Engineer: Which surface of the target does this nanobody cover? The target is bacterial D,D-heptose 1,7-bisphosphate phosphatase.

Target sequence: MRACVFLDRDGVLNRNVLRDGRQNAPRRLEDYRLLPGVQKAVERLKQAGFAIVVVTNQPDIGNRAVDPAIANAMNERLRSKINPDAIEMCPHTRADGCTCRKPKPGMLLTAAKRLGIDLERSFMVGDRFTDIGAGQAAGCFSILLGDGYGEAAVATPDARAANLPKAVDLILNMQAKPK

Starting nanobody: QVQLVESGGGPVEAGGSLRLSCAASGRISDNFWMAWFRQAPGKEREFLSVLGIRRGFTSIADSVKGRFTMSRDPAKITVYLQMNGLKPEDTAVYYCAAAQRVIADTPSRESTYSDWGQGTQVTVSS

Predicted structure:
């Protein structure tokens, strides 16, 4: 089985947008912009043999705040830039009660089953504590980028990094001992 | 908060092997990391290796990769540094360090670690 780096999309791979004083996903394709250094960072992980899976909550779809065609166009742009092994997207709101919305691990578990991923040798990188919760519930090493925007710390990360390139430095220096 | 006691240092001939150990006691959190550093005379303290006690994730500095191995005793809060192919330039005081909770961007920063042992001397003769 193969080790994977699970990546949140917004705030990890692309810029957030500020809306009502909060960091949010972009809603327009022209606002979708990759963060500095992320393409090179992902390529470094691929060259080290990691599977790359993007796992993203997109409740703007469930809330009808973004057209699914625009959300898909953003994912296609991302695919063309970093060529991940999979993009897992949860379109649900909290009220929908789904099993895929982070901090639930459903997207990670689904990708792991389909791609033959060894979760105990895998990493989850996100900018929110819900990402940390999802990663830990799946049994991954969890890395928080930044400070979590002052949100409630529902889980304690295994490590912190300033940005994705720095998280990749840490990942490439880490090894998990097999049981 | 946490007490760290290194042992296993001493004199050794070049090409030889030595195993250091560091025992931790006190209040241990779920996210507990132990590391090895060394300081040769006249030099800055150098990061060697770090290991997460619960999950077994480990990292080792390029300068000693292939010669040094960090491990843990799963029954105790004890870590080891196995040092093979020792050279005179490995002569240093070896320190154990610990961090509770989150590892910073790089584990090589001294400020990441809140608890430090007293150190154990390793002297490699030619």
């Amino acid at each position: 089985m193969r080790a994977c780096v699970f990546l949140d999309r917004d705030g990890v791979l692309n810029r957030n947008v500020l809306r009502d004083g909060r960091q949010n996903a972009p809603r327009r394709l022209e606002d979708y912009r990759l963060l500095p250094g992320v393409q090179k960072a992902v390529e470094r992980l691929k060259q080290a043999g990691f599977a790359i899976v993007v796992v993203t909550n997109q409740p703007d779809i469930g809330n009808r705040a973004v057209d699914p065609a625009i959300a898909n166009a953003m994912n296609e742009r991302l695919r063309s830039k970093i060529n991940p092994d999979a993009i897992e997207m949860c379109p649900h709101t909290r009220a929908d009660g789904c099993t895929c919305r982070k901090p639930k691990p459903g997207m990670l578990l689904t990708a792991a089953k389909r791609l033959g991923i060894d979760l105990e040798r895998s990493f989850m990188v996100g900018d929110r504590f819900t990402d940390i919760g999802a990663g830990q519930a799946a049994g991954c090493f969890s890395i928080l980028l930044g400070d979590g925007y002052g949100e409630a710390a529902v889980a304690t990360p295994d490590a912190r990094a300033a940005n994705l390139p720095k998280a990749v430095d840490l990942i490439l220096n880490m090894q998990a001992k097999p049981k | 908060q946490v007490q760290l006691v290194e042992s296993g240092g001493g004199p050794v001939e070049a090409g030889g092997s030595l195993r250091l150990s560091c025992a931790a006691s006190g209040r241990i959190s779920d996210n507990f990391w132990m590391a090895w550093f060394r300081q040769a005379p006249g030099k800055e303290r150098e990061f060697l290796s770090v290991l997460g006690i619960r999950r077994g994730f480990t990292s080792i500095a390029d300068s000693v990769k292939g010669r040094f191995t960090m491990s843990r005793d799963p029954a105790k809060i004890t870590v080891y540094l196995q040092m093979n192919g020792l050279k005179p330039e490995d002569t240093a005081v070896y320190y154990c360090a610990a961090a509770q909770r989150v590892i910073a961007d790089t584990p090589s920063r001294e400020s990441t670690y809140s608890d430090w042992g007293q150190g154990t001397q390793v002297t490699v003769s030619s």

Analyst: It covers strands, loops and a helix toward the C-terminus, including a hydrophobic patch of target F123, F141 and M174 and accessible backbone from P157 to A162. Numbering is sequential along each chain, without an antibody scheme. All structures, and all verdicts on whether binding rises, falls or holds, are computed rather than measured.

Engineer: With the starting nanobody as the reference, what do S59E and R101E do?

Analyst: Predicted affinity falls. In CDR2, S59 lies against target N173 and M174 and hydrogen-bonds to the N173 backbone, while R101 in CDR3 has no stable contact. Glutamate may be too large or too charged for position 59, but the variant cannot be placed reliably.

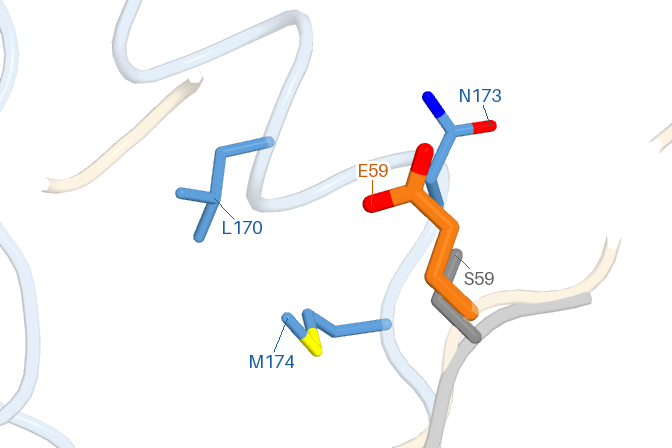
S59E overlaid on the reference pose near target N173 and M174, with the old side chain gray, the new one orange and target residues blue. Dashes in these pictures mark polar contacts in a single prediction; a bond that most other predictions lack is treated as absent in the text.

Engineer: What about F57S with T58A?

Analyst: That variant is a poorer predicted binder. F57 in CDR2 covers target F123, F141, M174 and A176, and T58 pairs its backbone with that of target Q175. The new pose is uncertain, but serine would plausibly leave the hydrophobic patch uncovered.

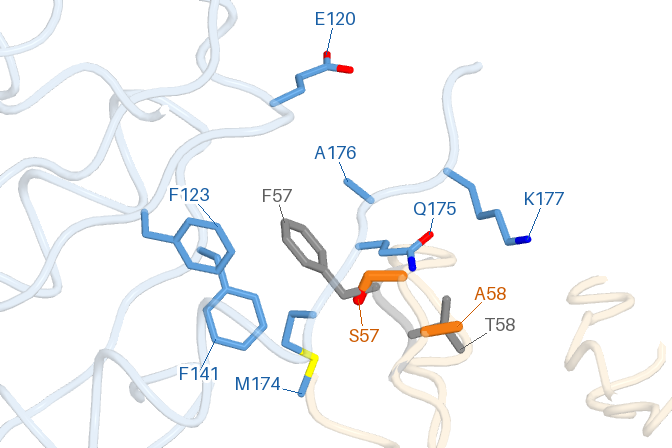
F57S and T58A on the reference pose, near target F123, F141, M174 and Q175.

Engineer: And S59N with I103V?

Analyst: It comes out behind in the prediction, without a dependable pose. Asparagine adds bulk beside target N173, and valine shortens a CDR3 residue that touches target A159 and pairs with the R160 backbone. Either could be responsible.

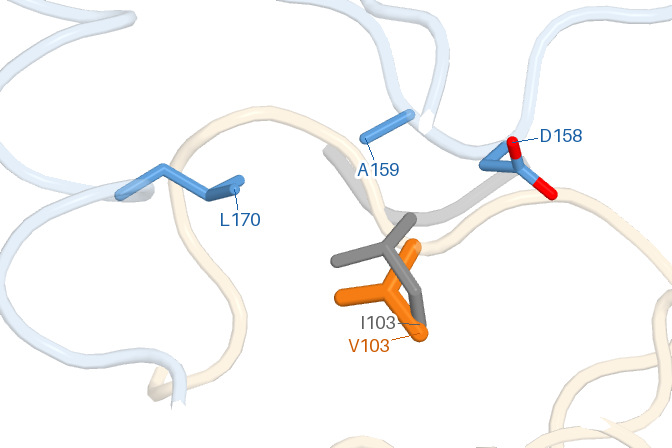
I103V on the reference pose, near target D158, A159 and L170.

Engineer: How do N31L and D105E fare?

Analyst: They are predicted to weaken binding. N31 in CDR1 hydrogen-bonds to the target's P157 backbone, which a leucine side chain cannot do. D105 in CDR3 touches target A161 and bonds to the R160 and A162 backbone, where extra length might fit badly. The new contacts are unresolved.

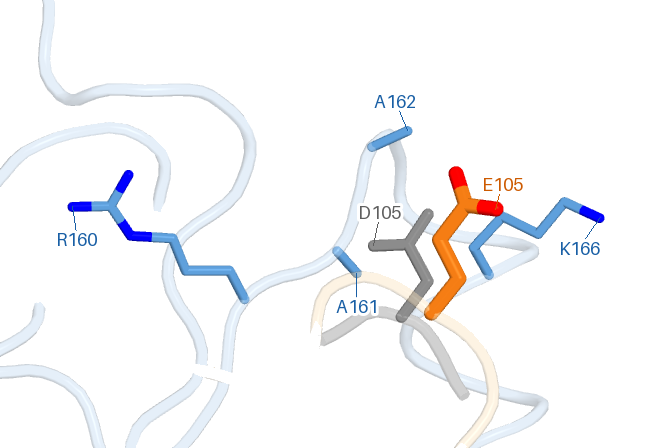
D105E beside target R160, A161, A162 and K166.

Engineer: What happens with N31G and F57K?

Analyst: Predicted affinity drops, and no clear pose emerges. Glycine removes the amide near target P157, while lysine replaces the ring over target F123 and F141 with a flexible, charged chain. Both changes could be costly.

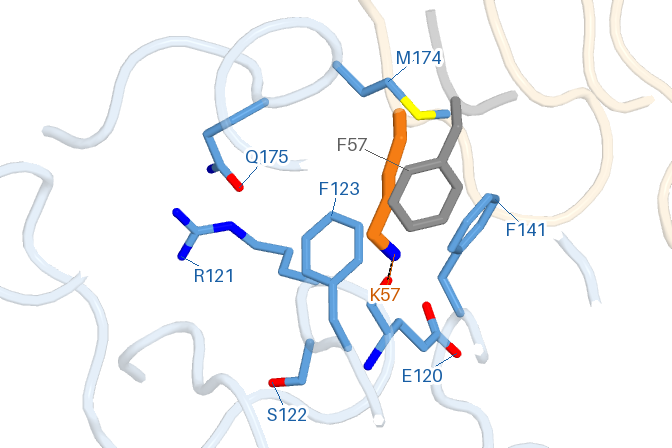
F57K beside target F123, F141 and M174.

Engineer: And N31Y with V102F?

Analyst: This is a poorer predicted binder. V102 in CDR3 nestles against target P157, A159 and R160, and binder N31 also meets P157. Aromatic rings might crowd that stretch, though the modelled placement is too doubtful to confirm it.

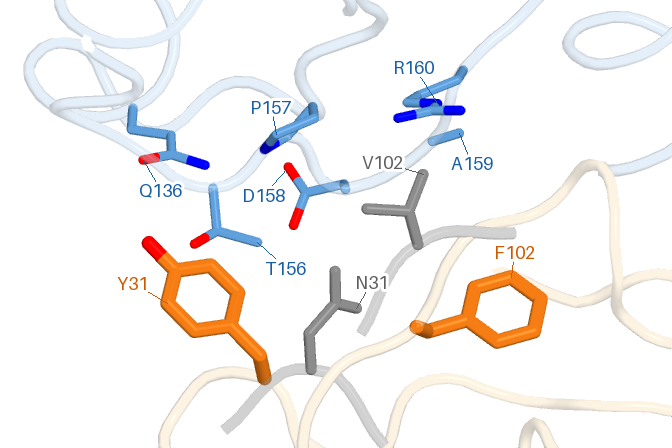
V102F and N31Y near target P157, D158, A159 and R160.

Engineer: What do R55V and I103E give?

Analyst: The pair comes out behind in the prediction, with its position unsettled. R55 in CDR2 hydrogen-bonds to the backbone of target G139 and C140, and valine lacks both its reach and its side-chain donors. Glutamate also puts a charge where isoleucine meets target A159.

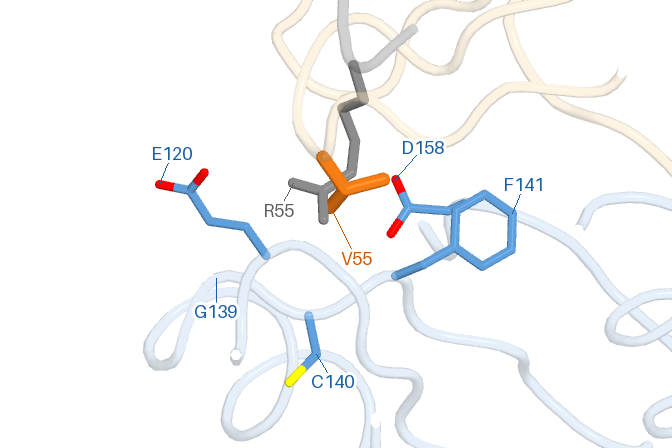
R55V near target G139, C140 and D158.

Engineer: Suppose S59E comes with D105A?

Analyst: Predicted affinity falls, with no trustworthy pose. Glutamate again replaces the small serine beside target N173, and alanine removes the carboxylate near target A162. Both S59E variants trail, but neither isolates that mutation.

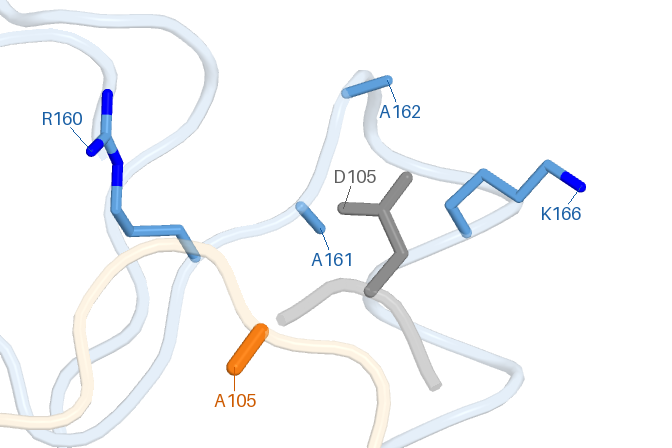
D105A on the reference pose, near target R160, A161 and A162.

Engineer: How about N31L and F57L?

Analyst: They are predicted to weaken binding. Position 31 loses its polar group near target P157. Position 57 stays hydrophobic but loses its broad ring against target F123 and F141. Without a reliable structure, either explanation is tentative.

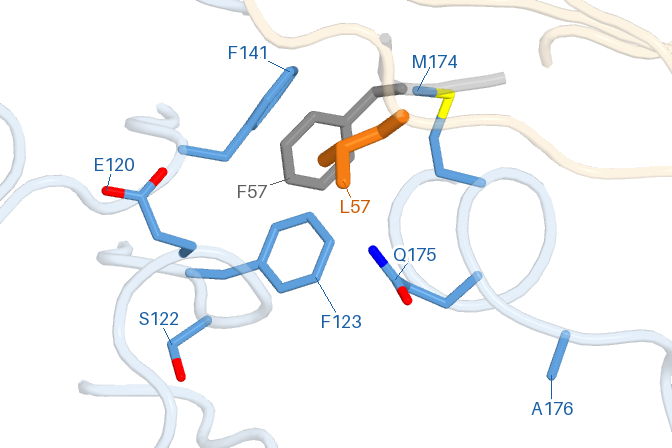
F57L beside target F123, F141, M174 and A176.

Engineer: What about S59A with R101S?

Analyst: This variant is a better predicted binder and becomes the reference. A59 still rests on target N173, although serine's hydrogen bond and its contact with target M174 are gone. Position 101 makes no lasting contact before or after, so the contacts do not explain the gain.

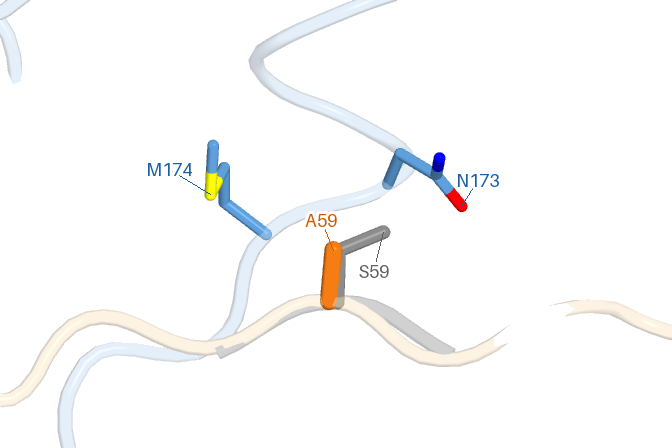
S59A beside target N173 and M174.

Engineer: And V102I with P107F?

Analyst: Predicted affinity rises, and both mutations carry forward. In CDR3, P107 only grazes target L170 and N173, whereas F107 packs against them, plausibly burying more helix surface. I102 keeps target A159, leaves P157, and takes over the backbone pairing with target R160 from binder I103. Binder N31 and W33 gain contacts with target D158, while binder R55 loses its bonds to target C140 and D158. Neither mutation can be credited alone.

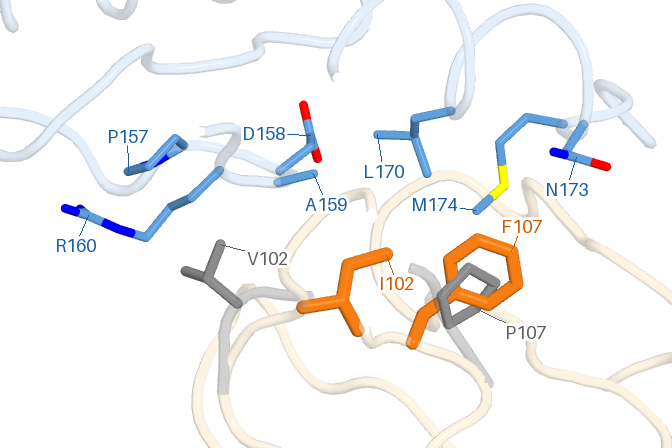
V102I and P107F near target A159, R160, L170 and N173.

Engineer: What do W33R and D105E do?

Analyst: Predicted affinity falls sharply. W33 in CDR1 lies on target F141 and M174 and hydrogen-bonds to the D158 backbone, while binder D105 now rests against target K166. The variant has no convincing pose, but arginine seems a poor substitute for an indole on that nonpolar surface.

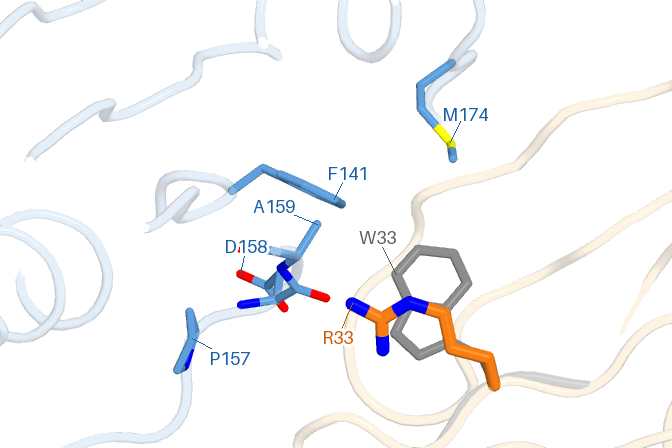
W33R on the reference pose, near target F141, D158 and M174.

Engineer: And W33H with R54H?

Analyst: That is a far poorer predicted binder. Neither histidine holds a contact, so the tryptophan's packing and hydrogen bond vanish, along with the links from R54 in CDR2 to the target's T156 backbone and D158 carboxylate. Binder R55 gains a salt bridge to target D158 but loses contacts with G139 and C140. Both replacements of W33 accompany large losses, suggesting that its big ring matters.

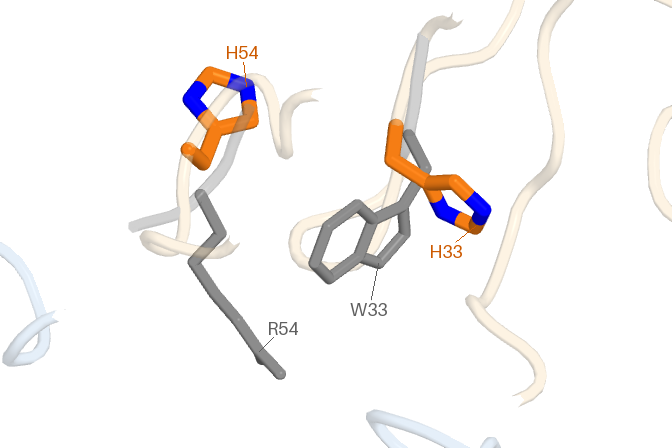
R54H and W33H, with the reference binder laid onto the new pose and no target residue close enough to draw.

Engineer: How do N31L and D105Y fare?

Analyst: They come out far behind in the prediction. In this reference, N31 touches target T156 and D158 and hydrogen-bonds to the P157 and D158 backbone. Leucine lacks that amide, and tyrosine replaces an acid beside target K166 with a bulky ring. Either could hurt, and the resulting pose is uncertain.

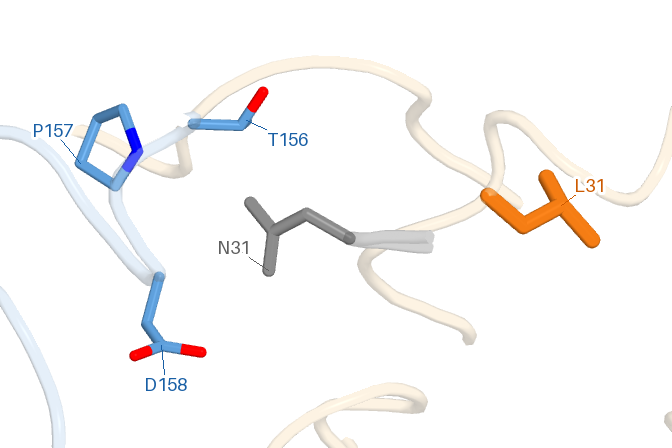
N31L on the reference pose, near target T156, P157 and D158.

Engineer: What about T58A with T112G?

Analyst: The pair is predicted to strengthen binding and joins the reference. A58 keeps the backbone pairing with target Q175 and adds packing against K177. Binder G56 now pairs with the target's K177 backbone, and binder R55 regains its bond to target C140, though some packing elsewhere is lost. Position 112 in CDR3 has no persistent contact either way. Alanine may let CDR2 settle closer, but glycine could act indirectly. This also points to F57S as the likelier liability when it accompanies T58A.

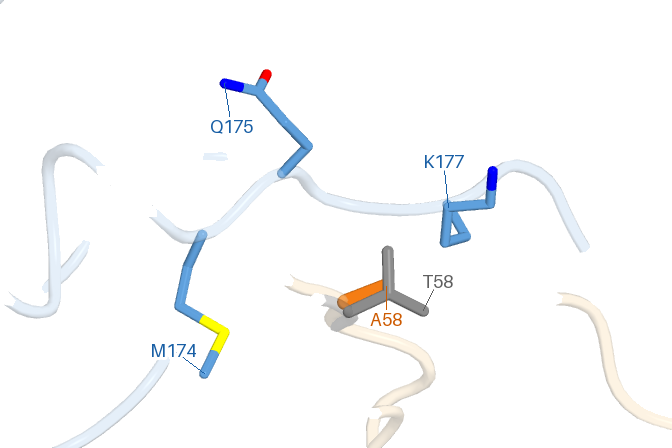
T58A beside target M174, Q175 and K177.

Engineer: And I103D with S114A?

Analyst: Predicted affinity is about unchanged, so the reference stays. I103 by now only brushes target R160, and aspartate skims R160 and A161, which may explain why a charge is tolerated. Position 114 in CDR3 engages the target in neither form.

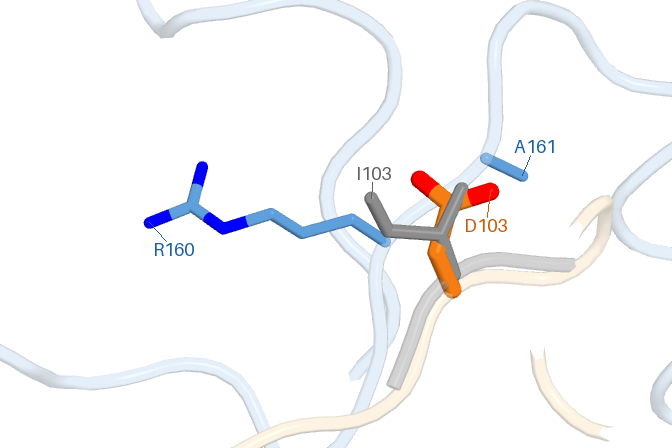
I103D near target R160 and A161.

Engineer: What happens with R54T and S101A?

Analyst: The variant comes out roughly level in the prediction and is not carried forward. Threonine gives up the salt bridge to target D158, and position 101 still lacks a steady partner. That bridge appears dispensable, which casts more suspicion on W33H in the histidine pair.

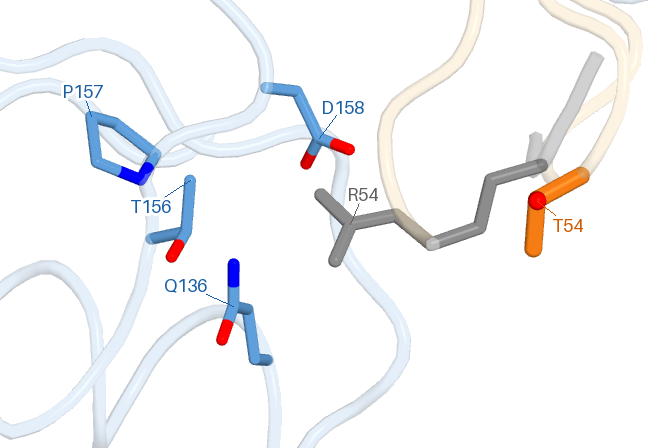
R54T near target T156, P157 and D158.

Engineer: How about F57V with A58Q?

Analyst: They are predicted to weaken binding greatly. V57 still reaches target F141 and M174 but loses F123, Q175 and A176. Q58 retains the backbone pairing with target Q175 but no longer rests on K177. Binder N31 also loses its bond to target D158. New packing by binder R55 and A104 apparently cannot compensate.

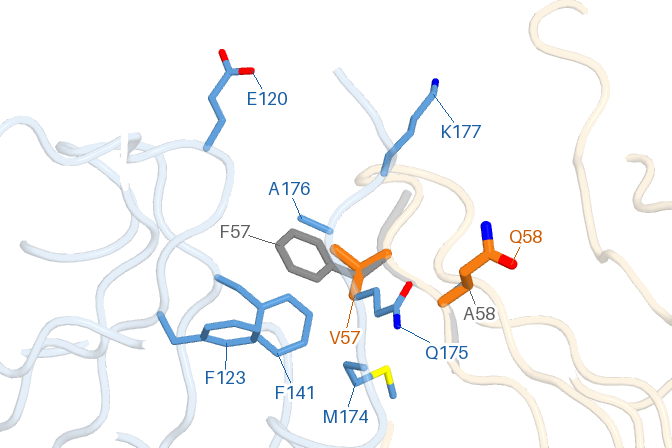
F57V and A58Q near target F123, F141, M174, Q175 and K177.

Engineer: Which design is best overall?

Analyst: The one carrying T58A, S59A, R101S, V102I, P107F and T112G. It is a far better predicted binder than the start, and its interface is modelled with confidence.

Final sequence: QVQLVESGGGPVEAGGSLRLSCAASGRISDNFWMAWFRQAPGKEREFLSVLGIRRGFAAIADSVKGRFTMSRDPAKITVYLQMNGLKPEDTAVYYCAAAQSIIADTFSRESGYSDWGQGTQVTVSS

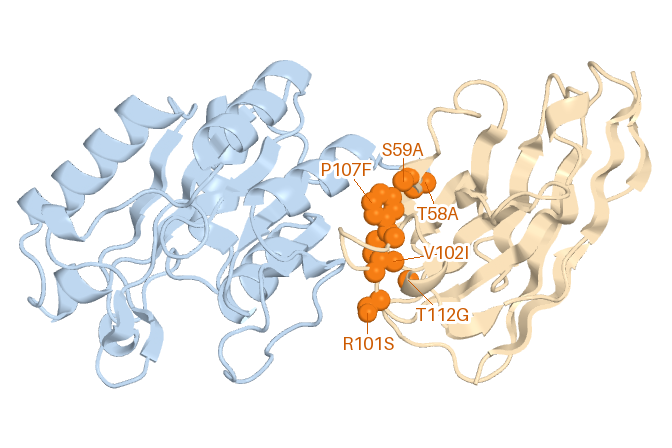
The final complex, with the target pale blue, the binder pale orange and side chains that differ from the start as orange spheres.

Engineer: So what does this target want from a binder?

Analyst: The predictions favor large aromatics on its nonpolar surfaces: W33 and F57 over target F141 and M174, and F107 against target L170 and N173. They also favor backbone pairing, from binder G56 and A58 to target K177 and Q175, and from binder I102 and A104 to target R160. Small side chains suit positions 58 and 59, and an aliphatic one suits 102.

Around that core, they favor binder N31 bonding to the target's P157 and D158 backbone, R55 reaching target G139, C140 and D158, and D105 forming a salt bridge with target K166. Binder positions 54, 101, 103 and 114 look more tolerant in the final design.

Because the mutations come in pairs, these preferences are inferences. Still, the predictions argue against smaller or charged residues at 33 and 57, longer polar ones at 59, and replacing the binder's N31, R55 or D105.